Mutating a minibinder against coiled-coil domain-containing protein 103

Target, coiled-coil domain-containing protein 103 from Tetraselmis sp. GSL018 (possibly one domain of it): MVPAWEFAADGRKRAPTQFSGGESALCSSAPREKPSSAGDFEREWRRNCKSANEKYGYLRLCGPELLKALFKVEVSAGVLSGILQAVDEAWLTFAAAADEGAGGSALEEADFVARALESIAASGRFSLTVRLVGADGKRAAGRILGNLEAAVAAAEAQRGGGLEDEQGAAPPPRSGASLTAENLSSLRKLYNV

Starting binder, 63 residues: QSPKEMLEEIKRLKKEYPNEDLRENLERFEKILKKMIEEGNSPAKIRKLFKFFMAIFKARAAQ

Folding the sequences together gives this model.
Amino acid sequence: MVPAWEFAADGRKRAPTQFSGGESALCSSAPREKPSSAGDFEREWRRNCKSANEKYGYLRLCGPELLKALFKVEVSAGVLSGILQAVDEAWLTFAAAADEGAGGSALEEADFVARALESIAASGRFSLTVRLVGADGKRAAGRILGNLEAAVAAAEAQRGGGLEDEQGAAPPPRSGASLTAENLSSLRKLYNV
Amino acid sequence: QSPKEMLEEIKRLKKEYPNEDLRENLERFEKILKKMIEEGNSPAKIRKLFKFFMAIFKARAAQ
Repeated sequence: MVPAWEFAADGRKRAPTQFSGGESALCSSAPREKPSSAGDFEREWRRNCKSANEKYGYLRLCGPELLKALFKVEVSAGVLSGILQAVDEAWLTFAAAADEGAGGSALEEADFVARALESIAASGRFSLTVRLVGADGKRAAGRILGNLEAAVAAAEAQRGGGLEDEQGAAPPPRSGASLTAENLSSLRKLYNV
Repeated sequence: QSPKEMLEEIKRLKKEYPNEDLRENLERFEKILKKMIEEGNSPAKIRKLFKFFMAIFKARAAQ
């Protein structure tokens, strides 16, 4: 009997002990490969990622750098709206599943979300495309960013309020990442929310 | 603070806050915590995530 549950944590090697956890029931579907092009991404997205969890997992498989490269020229409004809705629905589930043994945390998942949004917003013609995502896409973007801002505010309050009752606020979170109040404000402007 | 007490707190908050975005977050938090309990996660891990969810809730509710 093997009690360990290991989701593919994307981009990170699993612990050195491989007690057969790599082939969990959640990975029994044909393993997805990273897309070679935006067209390959869109085909996999539409045909083989049925749920928000599967769509979000595919975004995590790609990672922020590949997403930026795939959509360098553009991202279609339909794909962008679908990405926003899948992220809004699923990212907290993945934050809950984050592996603490690898240093993962809910805030690291929030950081991935911020980086993914940033990478996609770097696409060509993004200022035009984002205006075309429709009410559902716009609502999803606002909810994502509101929840990320709340996560940042909560993390800052936890550091500043627990042990030090000082007027000077601690520096921004040192996640070494895009999850900062400044970056989230920039993302709100880019996503027009 | 047991996992069952954490779920009861979320149910109470869903009744108190009619705001659609807050309620949707609380429903997601509840579903996730229930699944973690079913999967046998430690109470310490469940508590840590519950604190994260409640911090998000409080920050959103203050807006």

The site was mostly helical. On the target, Leu92, Thr93, Ala96, Ala106, Ala150 and Ala151 offered a largely nonpolar surface, accompanied by polar residues such as Asp88, Arg143 and Asn147. The binder met it with its second helix (including Asn25, Arg28, Phe29 and Ile32) and its third (including Leu49, Phe52, Ile56 and Arg60).

All structures and binding effects described here came from computation, and none was measured. In each round a script mutated the template, meaning the best binder so far, and the result was compared with that template.

1. Changing phenylalanine 52 to valine, in the third helix, was predicted to impair binding severely. The ring had rested against the target's Ala106 and Ala151, whereas valine only grazed Ala106. Alanines protrude very little, so a large side chain was probably needed to reach them. The starting design remained the template.

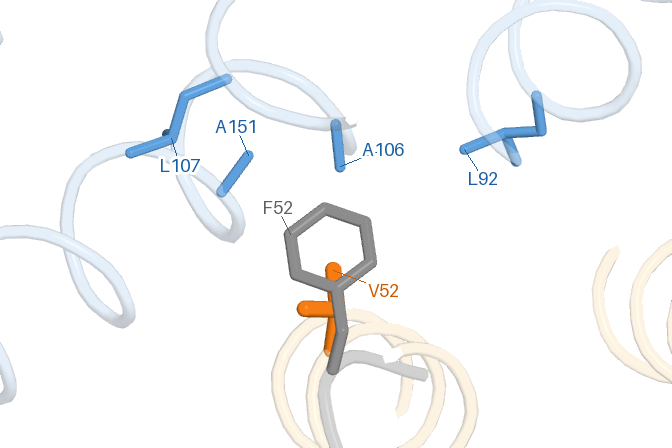
Phenylalanine 52 to valine, with the old side chain in gray, the new one in orange, and target residues Leu92, Ala106, Leu107 and Ala151 in blue. The close-ups each come from a single predicted structure, whose polar contacts are dashed; the text follows the consensus of the predictions, so the two can differ.

2. Isoleucine 56 to leucine, a turn further along that helix, was predicted to improve binding. Isoleucine had packed against the target's Ala150, and leucine covered Ala151 as well, although the binder's Phe52 gave up that contact. Leucine branches farther from the backbone, which may have suited this shallow surface. The binder's Asp21, Glu24 and Asn25 also added contacts with the target's Arg143. This design became the template.

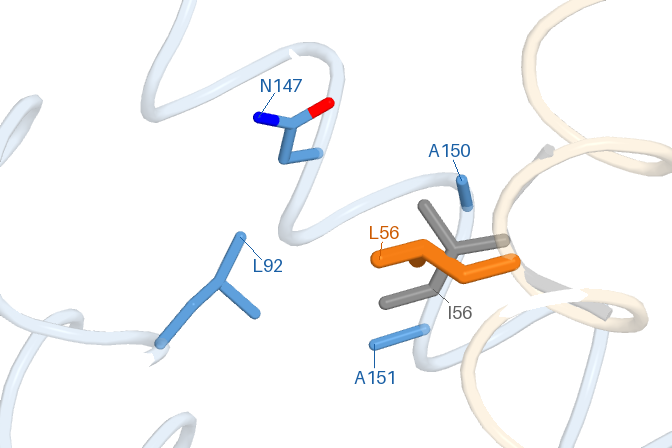
Isoleucine 56 to leucine, with target Leu92, Asn147, Ala150 and Ala151.

3. Glutamate 24 to glutamine, arginine 28 to asparagine, lysine 45 to tyrosine and leucine 56 to methionine together scored far below the template. The mutations removed side chains that had formed salt bridges with the target's Arg139, Arg143, Asp88 and Asp99, and replaced the leucine lying on Ala150 and Ala151. No reliable binding arrangement emerged, so the new contacts could not be read or any one mutation blamed. All were discarded.

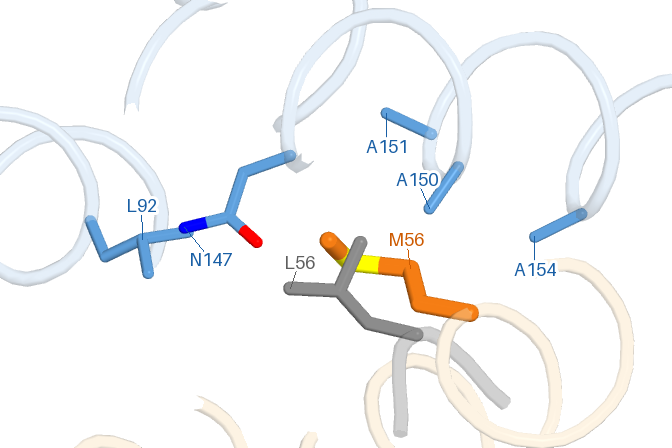
Leucine 56 to methionine, with target Leu92, Asn147, Ala150, Ala151 and Ala154.

4. Combining asparagine 25 to glycine, methionine 36 to phenylalanine, leucine 49 to isoleucine and phenylalanine 53 to arginine was computed to be highly unfavorable. The binder shifted, and Gly25 lacked the hydrogen bonds that asparagine had made to the target's Arg143 and Asn147. Ile49 kept only a faint contact with Ala96, while Phe36 and Arg53 newly reached the target's Thr93 and Leu92, respectively. Glycine also tends to destabilize helices, but the causes could not be separated. The template stood.

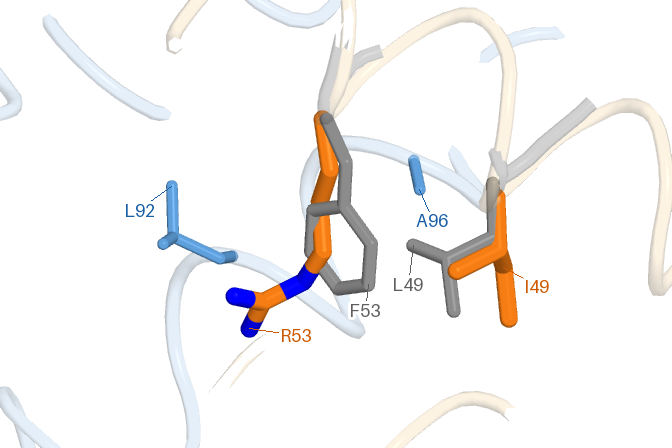
Leucine 49 to isoleucine and phenylalanine 53 to arginine, with target Leu92 and Ala96 and the old binder overlaid on the new pose.

5. Arginine 28 to serine, phenylalanine 29 to tyrosine, lysine 31 to arginine and lysine 35 to arginine, all in the second helix, were jointly predicted to boost binding. Ser28 gave up the salt bridge to the target's Asp88, but Arg31 supplied one instead. Where phenylalanine had only brushed the target's Leu92, Tyr29 packed against it and hydrogen-bonded to Asn147, and Arg35 bonded to the backbone of Glu89. The binder moved, bringing its Phe52 onto the target's Ala95 and Ala96 and its Phe53 onto Leu92. Credit belonged to the set, which was carried forward whole.

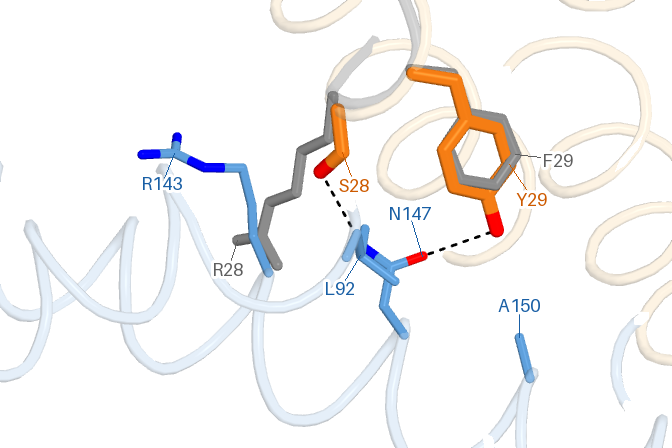
Arginine 28 to serine and phenylalanine 29 to tyrosine, with target Leu92, Arg143, Asn147 and Ala150 and the old binder overlaid on the new pose.

6. With glutamate 24 to tyrosine, predicted binding was essentially unchanged. Glutamate had by then been only loosely in touch with the target's Arg139 and Arg143, and tyrosine lay against Gly142 and Arg143. Added contact evidently did not guarantee a gain, and Glu24 was kept.

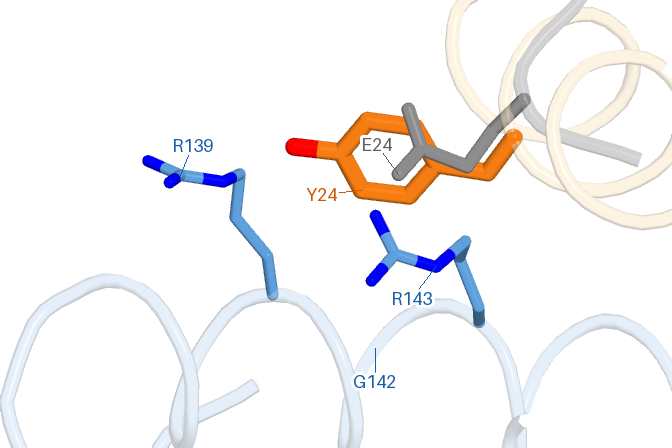
Glutamate 24 to tyrosine, with target Arg139, Gly142 and Arg143.

7. Shortening isoleucine 32 to valine was predicted to diminish binding sharply. This second-helix residue had packed against the target's Leu92, but valine, one carbon smaller, merely skimmed Thr93. The binder's Arg60 and Gln63 also lost packing against the target's Glu149 and Ala153, suggesting that the change in fit spread along the interface. The template kept Ile32.

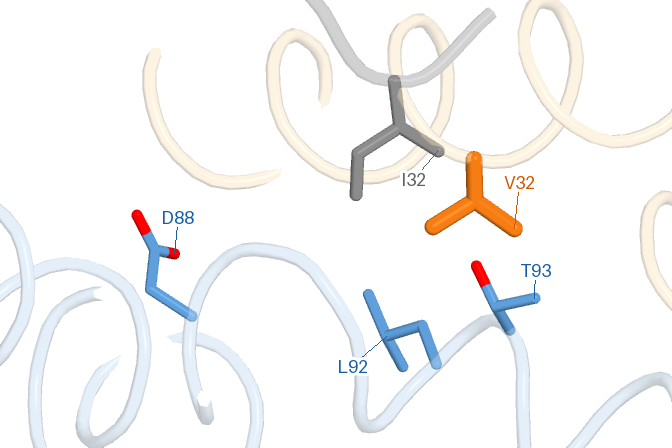
Isoleucine 32 to valine, with target Asp88, Leu92 and Thr93.

8. Phenylalanine 53 to asparagine scored below the template. The small, polar amide scarcely reached the target's Leu92, on which the ring had rested. The binder's Leu49 moved into contact with Leu92, but its Ile32 lost hold there. Poorer nonpolar cover of that leucine was a plausible cause, and the mutation was dropped.

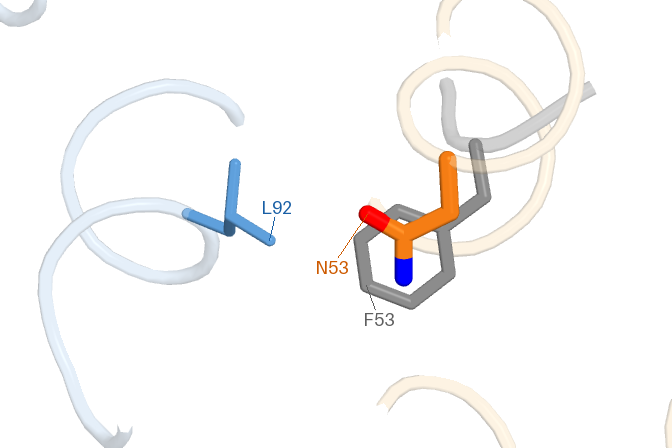
Phenylalanine 53 to asparagine, with target Leu92.

9. Lengthening asparagine 25 to glutamine was computed to be unfavorable. Asparagine had sat lightly by the target's Gly146, Asn147 and Ala150, while glutamine packed on Gly146 and hydrogen-bonded to Asn147. However, the binder's Ile32 came away from the target's Leu92, which may have outweighed the local gain. Asn25 stayed.

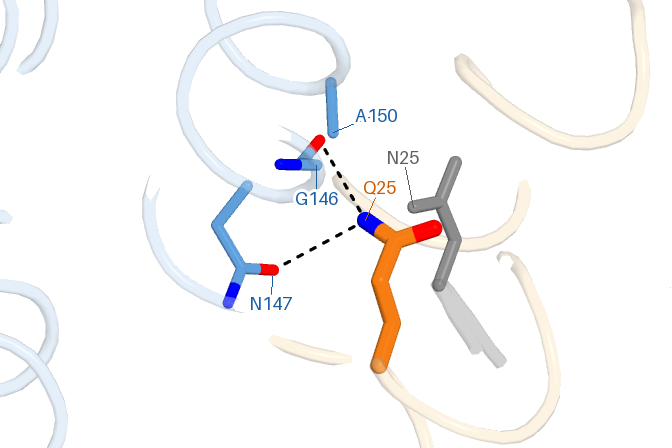
Asparagine 25 to glutamine, with target Gly146, Asn147 and Ala150.

10. Phenylalanine 53 to tyrosine was predicted to impair binding greatly. Both rings packed against the target's Leu92, so the contacts did not explain the result. One possibility, consistent with asparagine at this position, was that a polar group was costly in these nonpolar surroundings. The template was unchanged.

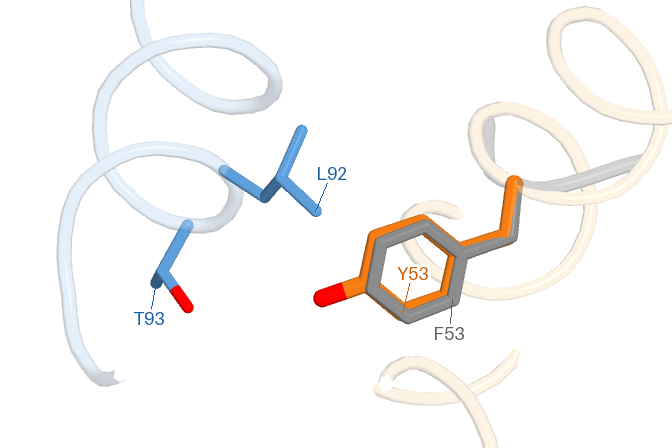
Phenylalanine 53 to tyrosine, with target Leu92 and Thr93.

11. Methionine 36 to glutamate, paired with alanine 55 to arginine, scored above the template. Ala55 had only just reached the target's Ala102 and Ala154, whereas arginine formed a salt bridge with Asp99 in a target loop. Glu36 lightly touched the target's Thr93, where methionine had made no lasting contact. The binder's Arg35 and Lys48 also gained hydrogen bonds, to the target's Thr93 and Ala97 backbone respectively. The salt bridge was an appealing explanation, but neither mutation was tested alone. Both entered the template.

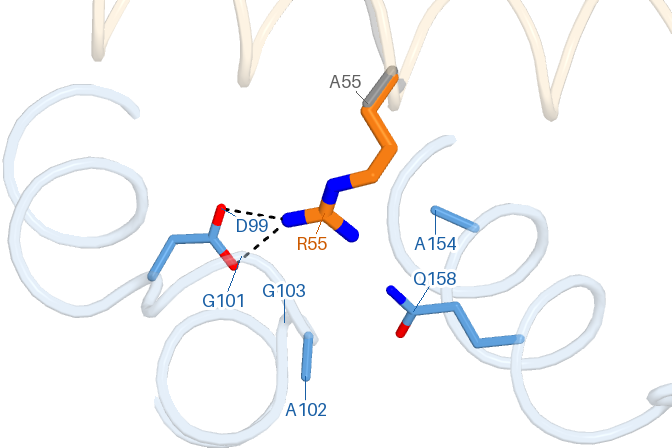
Alanine 55 to arginine, with target Asp99, Gly101, Ala102, Gly103, Ala154 and Gln158.

12. Arginine 31 to tyrosine with leucine 56 to lysine was predicted to diminish binding drastically. The binder adopted a different pose, in which Tyr31 lay against the target's Leu92 and Arg143 without the former salt bridge to Asp88. Lys56 left the target's Ala150 and Ala151 and made only glancing contact with Glu149 and Ala181. Losing the ion pair or placing a charge at the alanine patch could each have contributed. Neither mutation was retained.

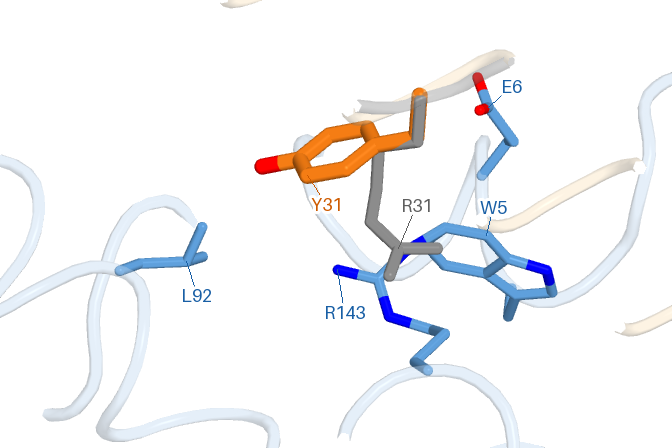
Arginine 31 to tyrosine, with target Trp5, Glu6, Leu92 and Arg143 and the old binder overlaid on the new pose.

13. For isoleucine 32 to asparagine, the computed effect was unfavorable. Asparagine hydrogen-bonded to the target's Thr93 but gave up the packing against Leu92. As with valine, losing that nonpolar contact seemed to be the problem, and the polar bond did not make up for it. Ile32 remained.

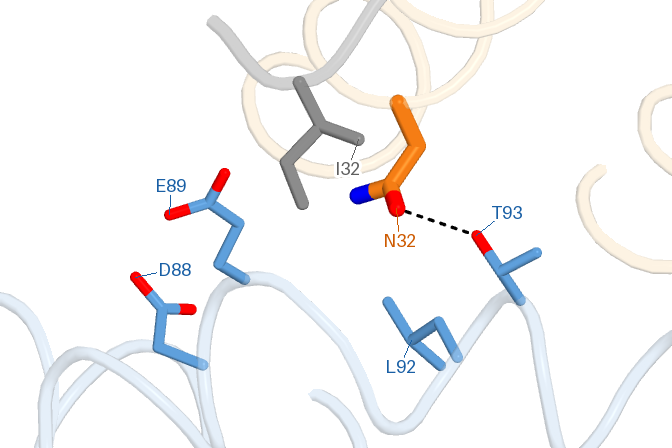
Isoleucine 32 to asparagine, with target Asp88, Glu89, Leu92 and Thr93.

14. A design carrying arginine 31 to serine and isoleucine 32 to threonine scored below the template. Ser31 lost the salt bridge to the target's Asp88, and Thr32 grazed Thr93 instead of packing on Leu92. The binder's Arg35 traded its bond to the target's Thr93 for a salt bridge with Glu89. The result fitted the earlier pattern at position 32, though the paired mutation clouded the cause. Both were set aside.

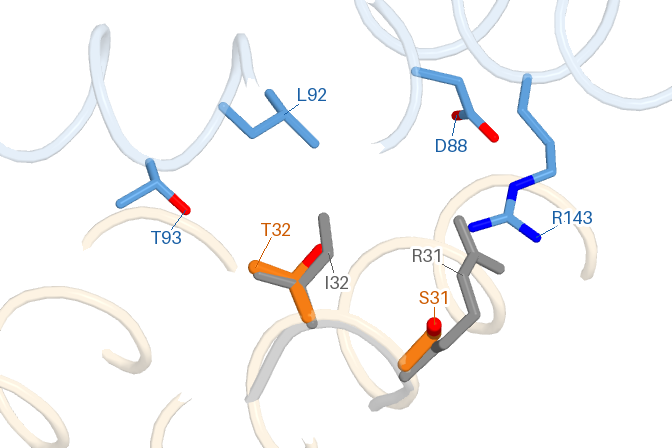
Isoleucine 32 to threonine and arginine 31 to serine, with target Asp88, Leu92, Thr93 and Arg143.

15. Phenylalanine 53 to tyrosine, now on the template containing Glu36 and Arg55, was predicted to impair binding, though less severely than in round 10. The ring still lay on the target's Leu92, and the binder's Leu49 gained packing against Thr93. The contacts again offered no explanation, leaving the added hydroxyl as the suspect. Phe53 was kept.

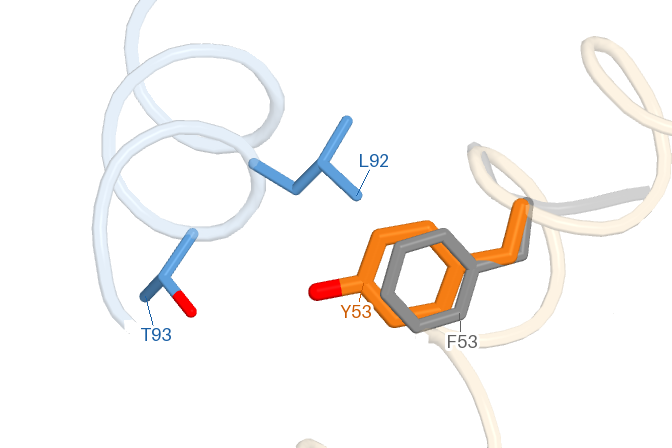
Phenylalanine 53 to tyrosine, with target Leu92 and Thr93.

16. Serine 28 to glutamine together with leucine 56 to proline scored far below the template. Gln28 preserved the hydrogen bond that serine now made to the target's Asn147 and added bonds to Asp88, but the binder's Arg31 lost its salt bridge there and its Ile32 left the target's Leu92. Pro56 hardly reached the target's Ala150 and Ala154. Proline disrupts helices, making it a likely but unproven cause. The template stood.

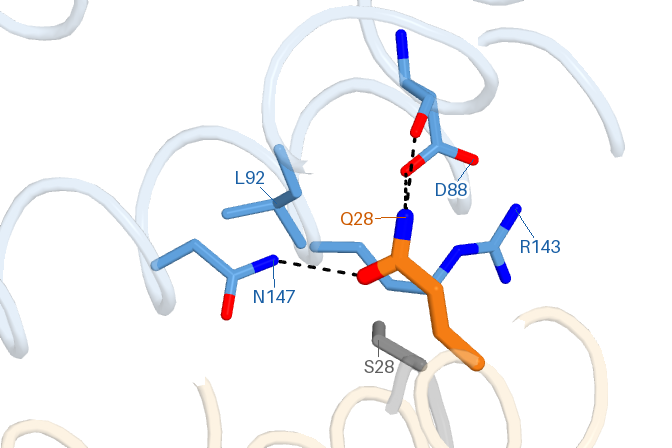
Serine 28 to glutamine, with target Asp88, Leu92, Arg143 and Asn147.

17. Asparagine 25 to glutamine plus leucine 49 to isoleucine was predicted to diminish binding. Gln25 hydrogen-bonded to the target's Asn147, and Ile49 packed more firmly than leucine on Thr93 and Ala96. Yet the binder's Ile32 lost the target's Leu92, as it had with Gln25 alone in round 9, so the glutamine may have been responsible. Neither mutation was adopted.

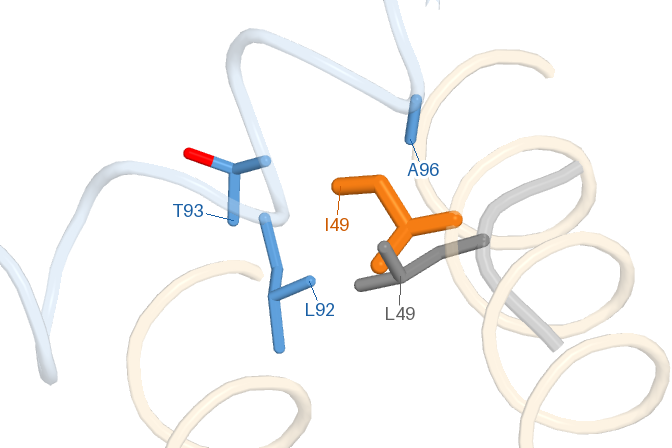
Leucine 49 to isoleucine, with target Leu92, Thr93 and Ala96.

18. Glutamate 36 to leucine, phenylalanine 52 to arginine, arginine 60 to methionine and glutamine 63 to alanine were together computed to be strongly unfavorable. Arg52 paired with the target's Asp99 and still touched Ala96, but lost the ring's packing on Ala95 and Ala106. Met60 lay on the target's Asn147 and Ala150, without arginine's salt bridge to Glu149 or hydrogen bond to the Gly146 backbone. Ala63 no longer reached the target's Ala153, and Leu36 was as marginal as glutamate. The binder shifted, drawing its Tyr29 and Ile32 off the target's Leu92. With so many losses no single cause stood out, and the set was rejected.

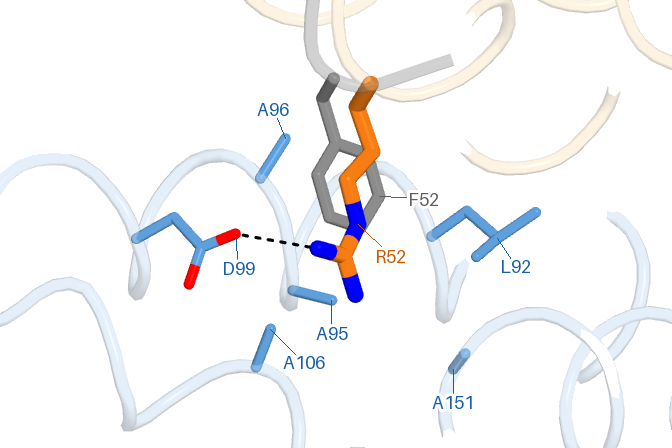
Phenylalanine 52 to arginine, with target Leu92, Ala95, Ala96, Asp99, Ala106 and Ala151.

The best design was the template from round 11, carrying Ser28, Tyr29, Arg31, Arg35, Glu36, Arg55 and Leu56. It scored far above the starting binder, and its interface was predicted with confidence.

Final binder: QSPKEMLEEIKRLKKEYPNEDLRENLESYERILKREIEEGNSPAKIRKLFKFFMRLFKARAAQ

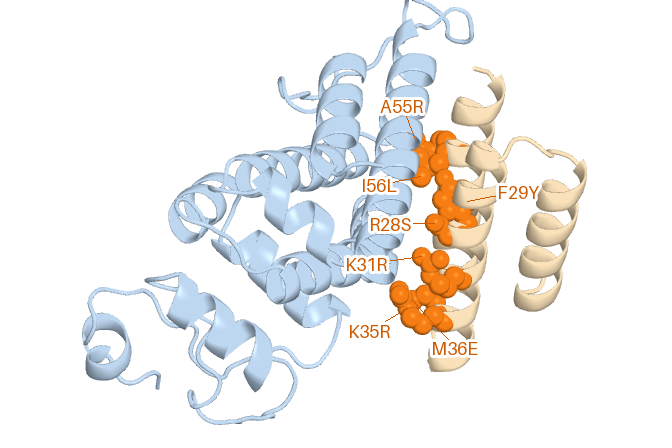
The whole final complex, with the target in pale blue, the binder in pale orange, and side chains that differ from the start as orange spheres.

The predictions favored a binder that covered the target's Leu92 and nearby alanines with well-fitted nonpolar side chains. Isoleucine at binder position 32 and phenylalanine at 53 served Leu92, phenylalanine at 52 spanned Ala95, Ala96 and Ala106, and leucine at 56 suited Ala150 and Ala151.

Around that core, the favored design used Ser28 and Tyr29 to hydrogen-bond to the target's Asn147, and Arg35 to bond to Thr93 and the Glu89 backbone. Its Arg31, Arg55 and Arg60 paired with the target's Asp88, Asp99 and Glu149, respectively. None of these polar residues was tested alone, so their individual value was less certain.

The predictions argued against shrinking binder positions 32 or 52, adding polar groups at 53, and lengthening Asn25 to glutamine. They also disfavored lysine or proline at 56, although only in combination with other mutations. New hydrogen bonds or salt bridges did not rescue designs in which Ile32 had lost its packing against the target's Leu92.